The target is the PH domain of human spectrin beta chain, non-erythrocytic 1.

Target sequence: SAQMEGFLNRKHEWEAHNKKASSRSWHNVYCVINNQEMGFYKDAKTAASGIPYHSEVPVSLKEAVCEVALDYKKKKHVFKLRLNDGNEYLFQAKDDEEMNTWIQAISSAIS

Starting nanobody, numbered sequentially along the chain: EVQLVESGGGLVRAGGSLRLSCAASLRPHYYRITAMGWFRQDPGKEREFVAAIDWIDGSTSYPDSVKGRFTISKDNARNAVYLQMNNLKPEDTAVYYCAVRVFDSKYGIRMTYWGQGTQVTVSS

Here is the predicted structure of the unmutated complex.
């Protein structure tokens, strides 16, 4: 079963090869951490059914970097996830406590 | 913060019985248990589901390998779950882990926490 799951606001910043993502807006996404992967879904129901958010397969957390987004000043409570393939996402939590909980869970799954 | 304390493991002969216990300590106060259960793992093998109990309606679930021999029960007042293991077989030898499914009502997050495990050894 999943280590952690819940809603975050997500922004796709970068794709592989230092290319800005083609769609860079913020969206509310149901995130699931399981087996060193992070899956994205519309809600808890679609997560349970395995129906991905916009056909996105779960991403690997192996060798990823997860940290507070200190360089992003447009919103509070934002953390950054950079995947080994070069994709980078920003996530916004409801406050710093929730943000730190997510960072700890993702960091545990990375190692 | 969620802590699980397991007890009741040990060495028993085939055909014997053991009762495992697990108590959950939840902080902060708005955490809610939604389910508790037991998993087991032998060295070099994948972790196997053993039993689960829904915290609201009390419904239980077991795989065929233990059905009829193992019984899960709960004590809501103590945030505790119990596994009665009867007619034990050498194949039941494993480290048994308690698991708790928690809903964080402040943030709408679901989380799973695991105990440290308790050894059960069944000799022939």
């Amino acid at each position: 079963s999943a280590q952690m799951e819940g809603f975050l606001n997500r922004k796709h910043e970068w794709e592989a090869h230092n290319k800005k993502a083609s769609s860079r807006s913020w969206h509310n996404v149901y995130c699931v951490i399981n087996n060193q992967e992070m899956g994205f879904y519309k809600d808890a129901k679609t997560a349970a059914s395995g129906i991905p958010y916009h056909s996105e397969v779960p991403v690997s957390l192996k060798e990823a970097v997860c940290e507070v987004a200190l360089d992003y000043k447009k919103k509070k409570h934002v953390f950054k996830l950079r995947l080994n393939d070069g994709n980078e996402y920003l996530f916004q939590a409801k406050d710093d406590e929730e943000m730190n909980t997510w960072i700890q869970a993702i960091s545990s799954a990375i190692s | 913060e969620v802590q699980l304390v397991e007890s009741g493991g040990g060495l028993v002969r085939a055909g014997g019985s053991l009762r495992l216990s697990c108590a959950a300590s939840l902080r902060p106060h708005y955490y809610r248990i939604t389910a508790m259960g037991w998993f087991r793992q032998d060295p070099g093998k994948e972790r196997e589901f053993v039993a689960a109990i829904d915290w609201i309606d009390g419904s239980t679930s077991y795989p065929d390998s233990v059905k009829g021999r193992f019984t899960i029960s709960k004590d809501n007042a103590r945030n505790a779950v119990y596994l009665q293991m009867n007619n034990l077989k050498p194949e039941d030898t494993a480290v048994y882990y308690c698991a708790v499914r928690v809903f964080d009502s402040k943030y709408g997050i679901r989380m799973t926490y695991w105990g440290q495990g308790t050894q059960v050894t069944v000799s022939s």

All structures and binding effects here are computed, and only experiments could confirm them.

If the nanobody had phenylalanine in place of Arg110 and arginine in place of Thr112, would binding suffer? Yes, predicted binding suffers badly. In the starting design, these CDR3 residues pair backbone to backbone with the target's Glu5 and Gln3, and also hydrogen-bond to its Tyr30 and Ala2. The candidate has no reliable placement, so neither substitution can be singled out.

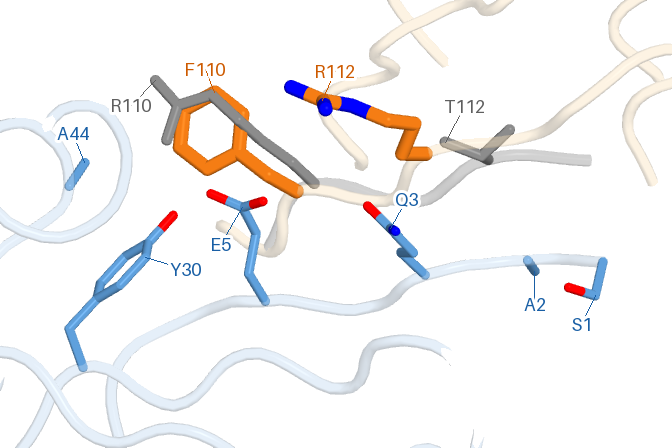
Phenylalanine in place of Arg110 and arginine in place of Thr112 near target Gln3, Glu5 and Tyr30, with old side chains gray, new ones orange and target residues blue. Each close-up shows one of several predicted models, with close polar atoms joined by dashes; the text follows the consensus of the predictions, so the two can differ.

What is the verdict on lysine in place of both Arg110 and Met111: tighter, looser or the same? Tighter, by prediction. Lys110 gives up the hydrogen bond to target Tyr30 but holds on to Glu5, whose negative charge should suit it. Lys111 rests against target Met4, which methionine only grazed. The pair is carried forward as the incumbent, the best design so far.

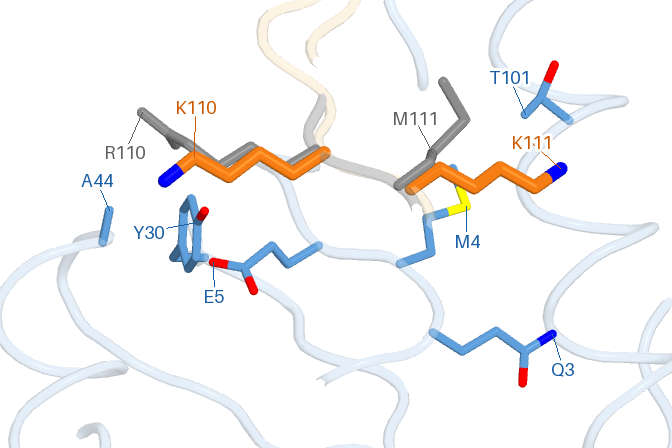
Lysine in place of Arg110 and Met111, beside target Met4, Glu5 and Tyr30.

Do threonine in place of Arg101, histidine in place of Tyr107 and alanine in place of Gly108 make a weaker binder? Yes, a far weaker one in the model. No dependable pose emerges. Gly108 contributed little contact, but Arg101 formed a salt bridge with target Glu5, and Tyr107 lay against target Lys94, Asp95, Glu97 and Glu98. Disturbing either could be costly.

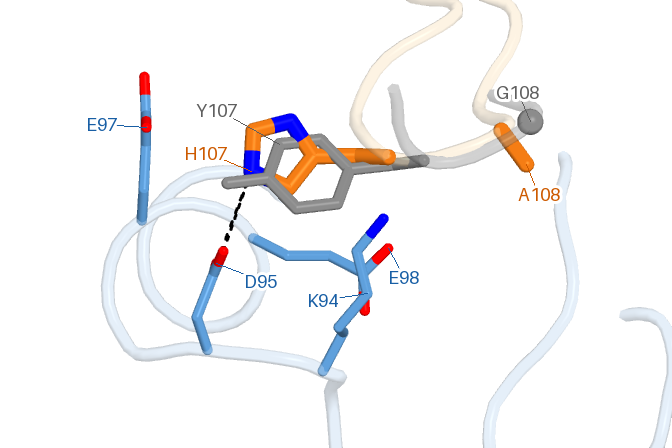
Histidine in place of Tyr107 and alanine in place of Gly108, with target Lys94, Asp95, Glu97 and Glu98.

Which way, if any, does binding move with lysine in place of Arg101 and Thr112, phenylalanine in place of Tyr107 and tyrosine in place of Lys110? Steeply downward, the prediction says. Phenylalanine lacks the hydroxyl that lets Tyr107 hydrogen-bond to target Asp95 and Glu97, and tyrosine removes a positive charge beside target Glu5. With the pose uncertain, these are only suspects.

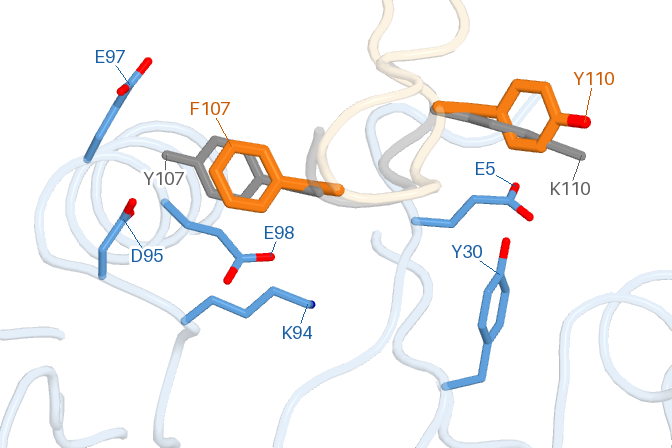
Phenylalanine in place of Tyr107 and tyrosine in place of Lys110, laid onto the incumbent's pose near target Glu5, Asp95 and Glu97.

With leucine in place of Tyr31, glycine in place of Arg32, glutamate in place of Gly108 and arginine in place of Thr112, does binding remain the same? No, it is predicted to increase. The two CDR1 positions make no lasting contact, and position 108 stays peripheral. Arg112 trades threonine's bond to target Ala2 for one to Ser1, and adds packing and another backbone bond at Gln3. The binder's Arg101 also bonds to Ser1, while its Ile109 loses packing on target Met4 and Glu98. Arginine's reach plausibly helps, though it is not tested alone. All four substitutions enter the incumbent.

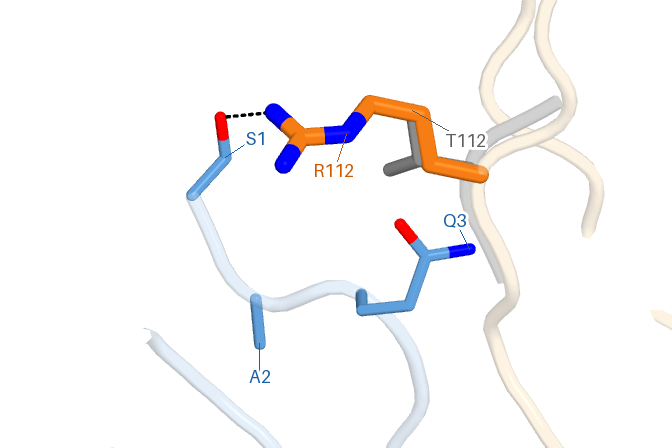
Arginine in place of Thr112, with target Ser1, Ala2 and Gln3.

Would binding suffer with lysine in place of Tyr30, alanine in place of Lys106, arginine in place of Lys111 and tryptophan in place of Arg112? Yes, severely, as modelled. The binder's Tyr30 hardly met the target, but alanine cannot reproduce Lys106's salt bridge to target Glu97, and bulkier residues may fit poorly along target Gln3 and Met4. No trustworthy pose is available to check this.

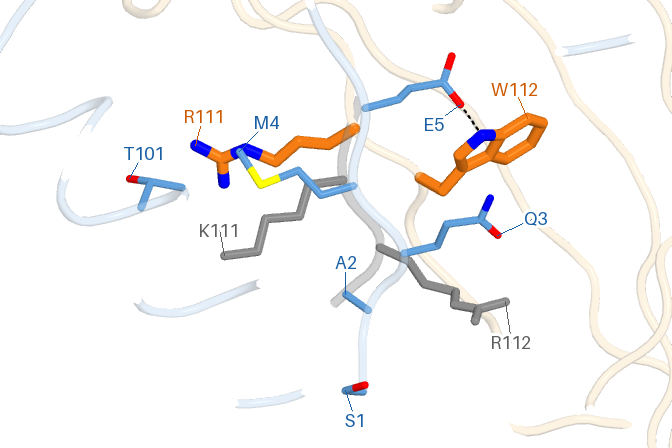
Arginine in place of Lys111 and tryptophan in place of Arg112, near target Ser1, Gln3 and Met4.

Is binding tighter, looser or the same with glutamate in place of Tyr107, phenylalanine in place of Ile109 and leucine in place of Lys111? Much looser, by computation, and without a settled pose. Glutamate would bring a negative charge among target Asp95, Glu97 and Glu98, a likely source of repulsion. The other two substitutions alter side chains that leaned on target Trp102 and Met4.

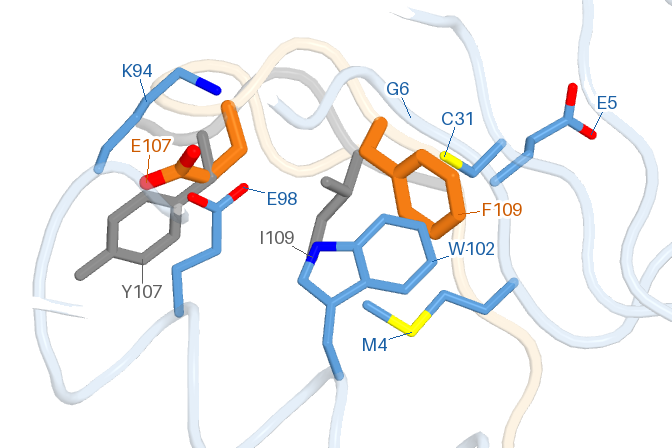
Glutamate in place of Tyr107 and phenylalanine in place of Ile109, laid onto the incumbent's pose near target Met4, Glu98 and Trp102.

Is the binder weaker with phenylalanine in place of Lys110, proline in place of Lys111 and lysine in place of Arg112? Yes, it is expected to be much weaker. The model cannot place it with confidence. This stretch pairs with the target's strand from Gln3 to Glu5, and proline, which restricts the backbone, may distort that pairing.

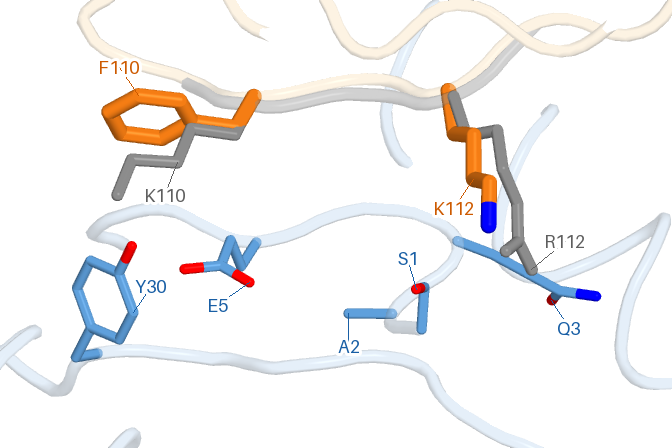
Phenylalanine in place of Lys110 and lysine in place of Arg112, near target Ser1, Gln3 and Glu5.

In what direction do asparagine in place of Arg101 and glycine in place of Lys106 move binding? Sharply downward in the prediction, leaving no credible pose. Arg101 reached target Ser1 and Ala2, and Lys106 paired with target Glu97. Losing two long, positive side chains at an acidic site is a plausible cause.

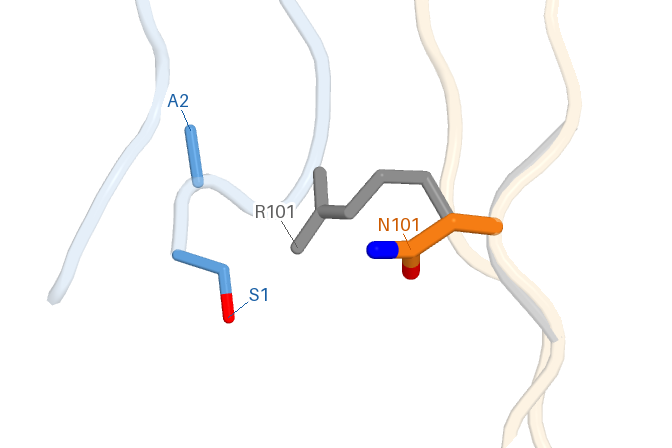
Asparagine in place of Arg101, laid onto the incumbent's pose beside target Ser1 and Ala2.

If the only differences were serine in place of His29, arginine in place of Tyr30 and serine in place of Asp54, would binding stay the same? No, computed binding increases. Positions 29 in CDR1 and 54 in CDR2 have no steady contact before or after. Arg30 forms a salt bridge with target Glu97, which tyrosine merely brushed, and the binder's Lys106 switches from Glu97 to Asp95. Giving each acid its own positive partner may explain the gain. All three substitutions are carried forward.

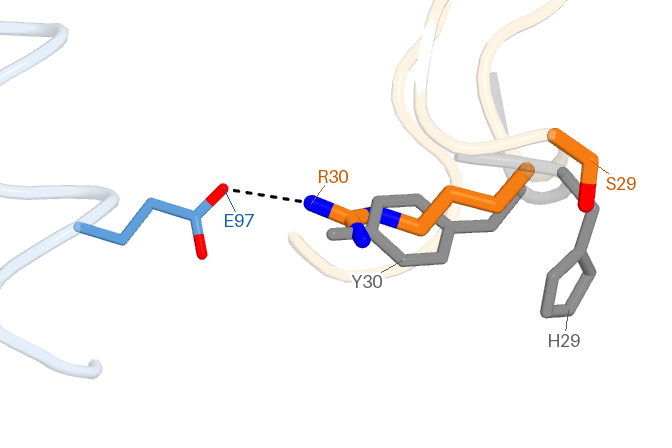
Serine in place of His29 and arginine in place of Tyr30, with target Glu97.

Would isoleucine in place of Tyr107 and arginine in place of Lys110 hurt binding? Yes, the predicted loss is large. Ile107 keeps the backbone bond to target Lys94 and packing on Glu98, but loses the other packing and both bonds to Asp95 and Glu97. Arg110 retains its backbone bond to target Glu5 without packing there, and the binder's Asp104 comes close to the like-charged Glu97. Since the starting design accommodated Arg110, the missing tyrosine is the likelier cause.

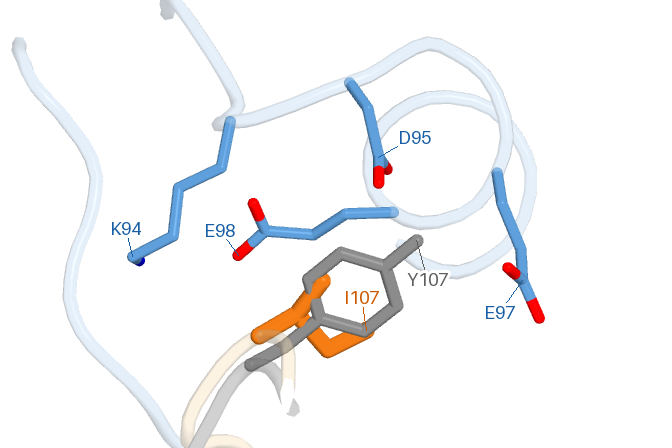
Isoleucine in place of Tyr107, among target Lys94, Asp95, Glu97 and Glu98.

What about proline in place of Arg101, tryptophan in place of Tyr107 and lysine in place of Arg112: tighter, looser or the same? Far looser, as calculated, with no convincing pose. Arg101 now only skims target Ser1, but proline could reshape the loop. Tryptophan is aromatic, yet cannot offer tyrosine's hydroxyl to target Asp95 and Glu97.

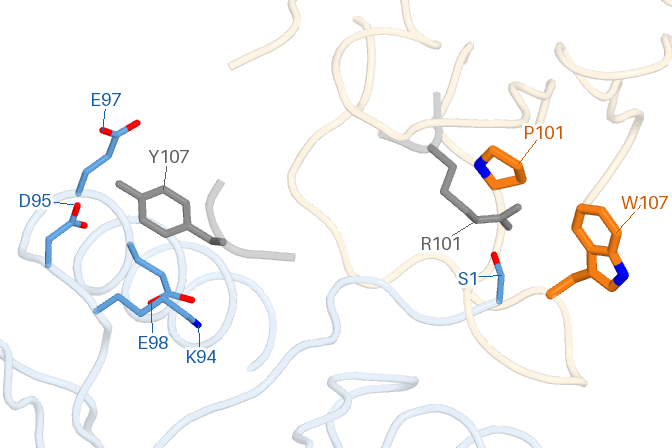
Proline in place of Arg101 and tryptophan in place of Tyr107, laid onto the incumbent's pose near target Ser1, Asp95 and Glu97.

Do alanine in place of Glu108, leucine in place of Lys111 and lysine in place of Arg112 weaken the binder? No, predicted binding is about unchanged. Position 108 remains marginal, and leucine sits on target Met4 as lysine did, suggesting that charge is dispensable there. Lys112 keeps its hold on target Gln3 but not Ser1. The binder's framework Trp114 loses a bond to Gln3, while Lys106 gains a salt bridge to target Glu97. The incumbent stays.

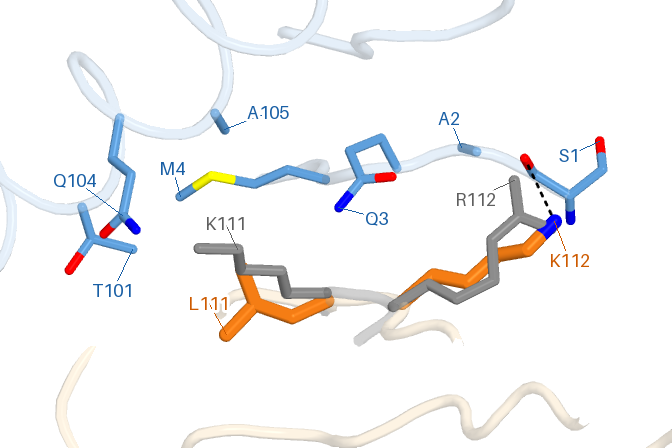
Leucine in place of Lys111 and lysine in place of Arg112, with target Ser1, Gln3 and Met4.

Where does binding go with leucine in place of Ile109 and lysine in place of Arg112? It stays roughly put in the model. Leucine nestles against target Met4 and Trp102, which isoleucine touches only lightly in the incumbent, and lysine preserves the bonds to target Ser1 and Gln3. The extra packing brings no evident gain, and neither substitution is kept.

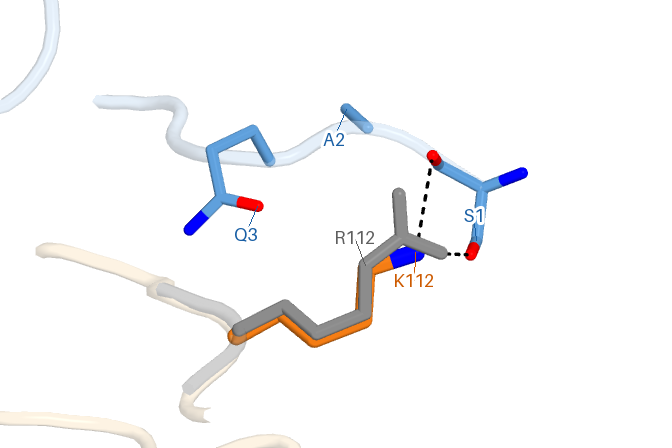
Lysine in place of Arg112, with target Ser1, Ala2 and Gln3.

Does binding remain the same with phenylalanine in place of Lys110, methionine in place of Lys111 and threonine in place of Arg112? No, it is expected to decrease. Contacts with target Glu5 and Met4 survive, though the positive charge beside Glu5 is gone. Thr112 bonds to target Ala2 rather than Ser1 and gives up packing and one backbone bond at Gln3, where the binder's Trp114 also lets go. The shorter side chain and the three lost charges may both matter.

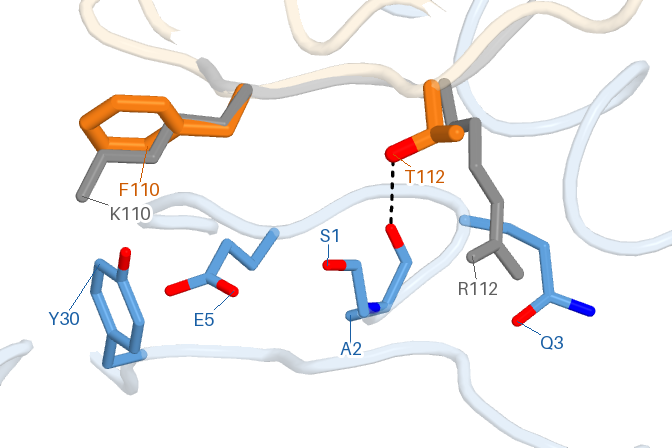
Phenylalanine in place of Lys110 and threonine in place of Arg112, near target Ala2, Gln3 and Glu5.

Would binding suffer with phenylalanine in place of both Tyr107 and Lys110, and lysine in place of Arg112? Yes, predicted binding falls. Phe107 keeps the ring's packing but loses the hydrogen bonds to target Asp95 and Glu97. Phe110 still meets target Glu5, Lys112 still holds Ser1 and Gln3, and the binder's Lys106 adds a salt bridge to Glu97. Lys112 has been tolerated before, so suspicion falls on the lost hydroxyl and the lost charge at 110.

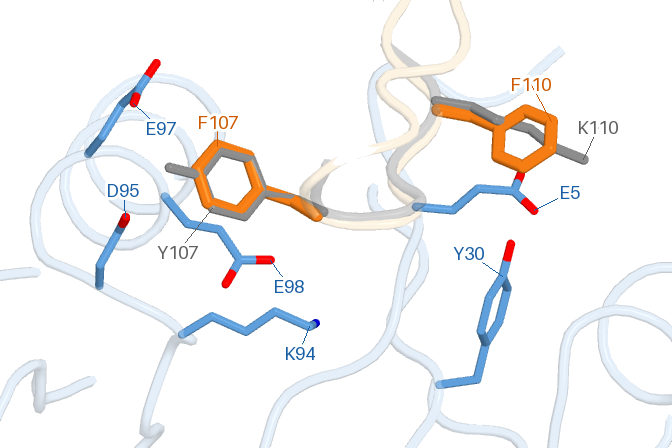
Phenylalanine in place of Tyr107 and Lys110, with target Glu5, Lys94, Asp95 and Glu97.

How do tyrosine in place of Arg101 and methionine in place of Glu108 fare: tighter, looser or the same? Looser, by prediction. Tyrosine lies against target Ser1 more fully than arginine did, and methionine, like glutamate, scarcely reaches target Glu5 and Gly6. The contacts do not explain the decline.

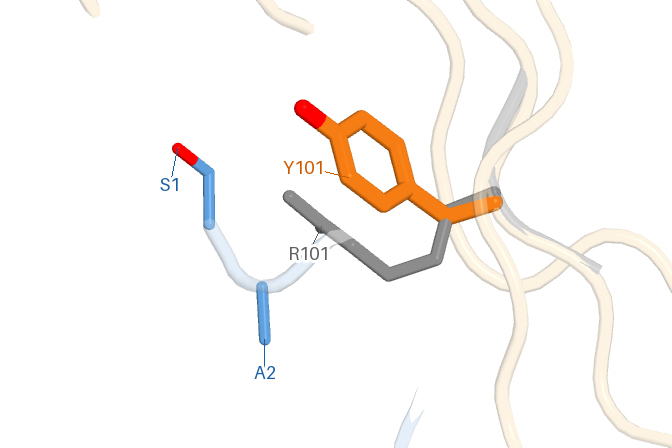
Tyrosine in place of Arg101, beside target Ser1 and Ala2.

The best design overall is the candidate that introduced Ser29, Arg30 and Ser54, having inherited Leu31, Gly32, Glu108, Lys110, Lys111 and Arg112. It is predicted to bind far better than the start, with a confidently modelled interface.

Final sequence: EVQLVESGGGLVRAGGSLRLSCAASLRPSRLGITAMGWFRQDPGKEREFVAAISWIDGSTSYPDSVKGRFTISKDNARNAVYLQMNNLKPEDTAVYYCAVRVFDSKYEIKKRYWGQGTQVTVSS

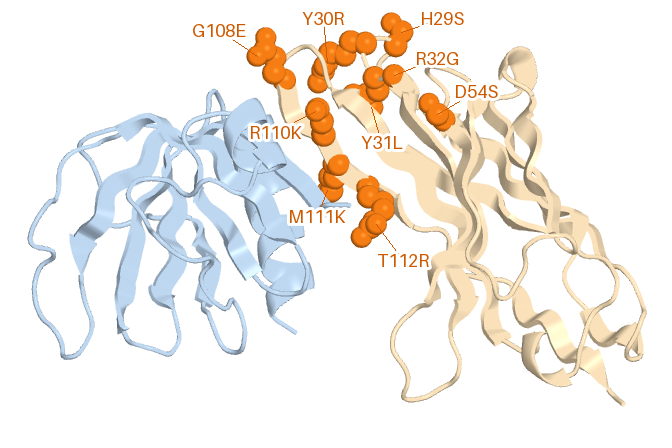
The final complex, with the target pale blue, the binder pale orange and side chains that differ from the start as orange spheres.

What does this target want from a binder? Along its strand from Gln3 to Glu5, the predictions favor backbone pairing by binder positions 110 and 112. They favor lysine at 110 beside Glu5, lysine or leucine at 111 against Met4, and arginine or lysine at 112 near Ser1 and Gln3, which the binder's Trp114 also reaches. At the target's acidic patch, they favor Tyr107, with its ring for packing and its hydroxyl for Asp95 and Glu97, supported by positive side chains at 30 and 106. Binder position 109 accepts isoleucine or leucine, and 108 accepts glutamate or alanine.

The predictions argue against replacing the binder's Tyr107 or Arg101, removing the charge at 106, putting an aromatic ring at 110, or introducing proline at 101 or 111. Each warning rests on substitutions made in combination, so their individual costs remain uncertain.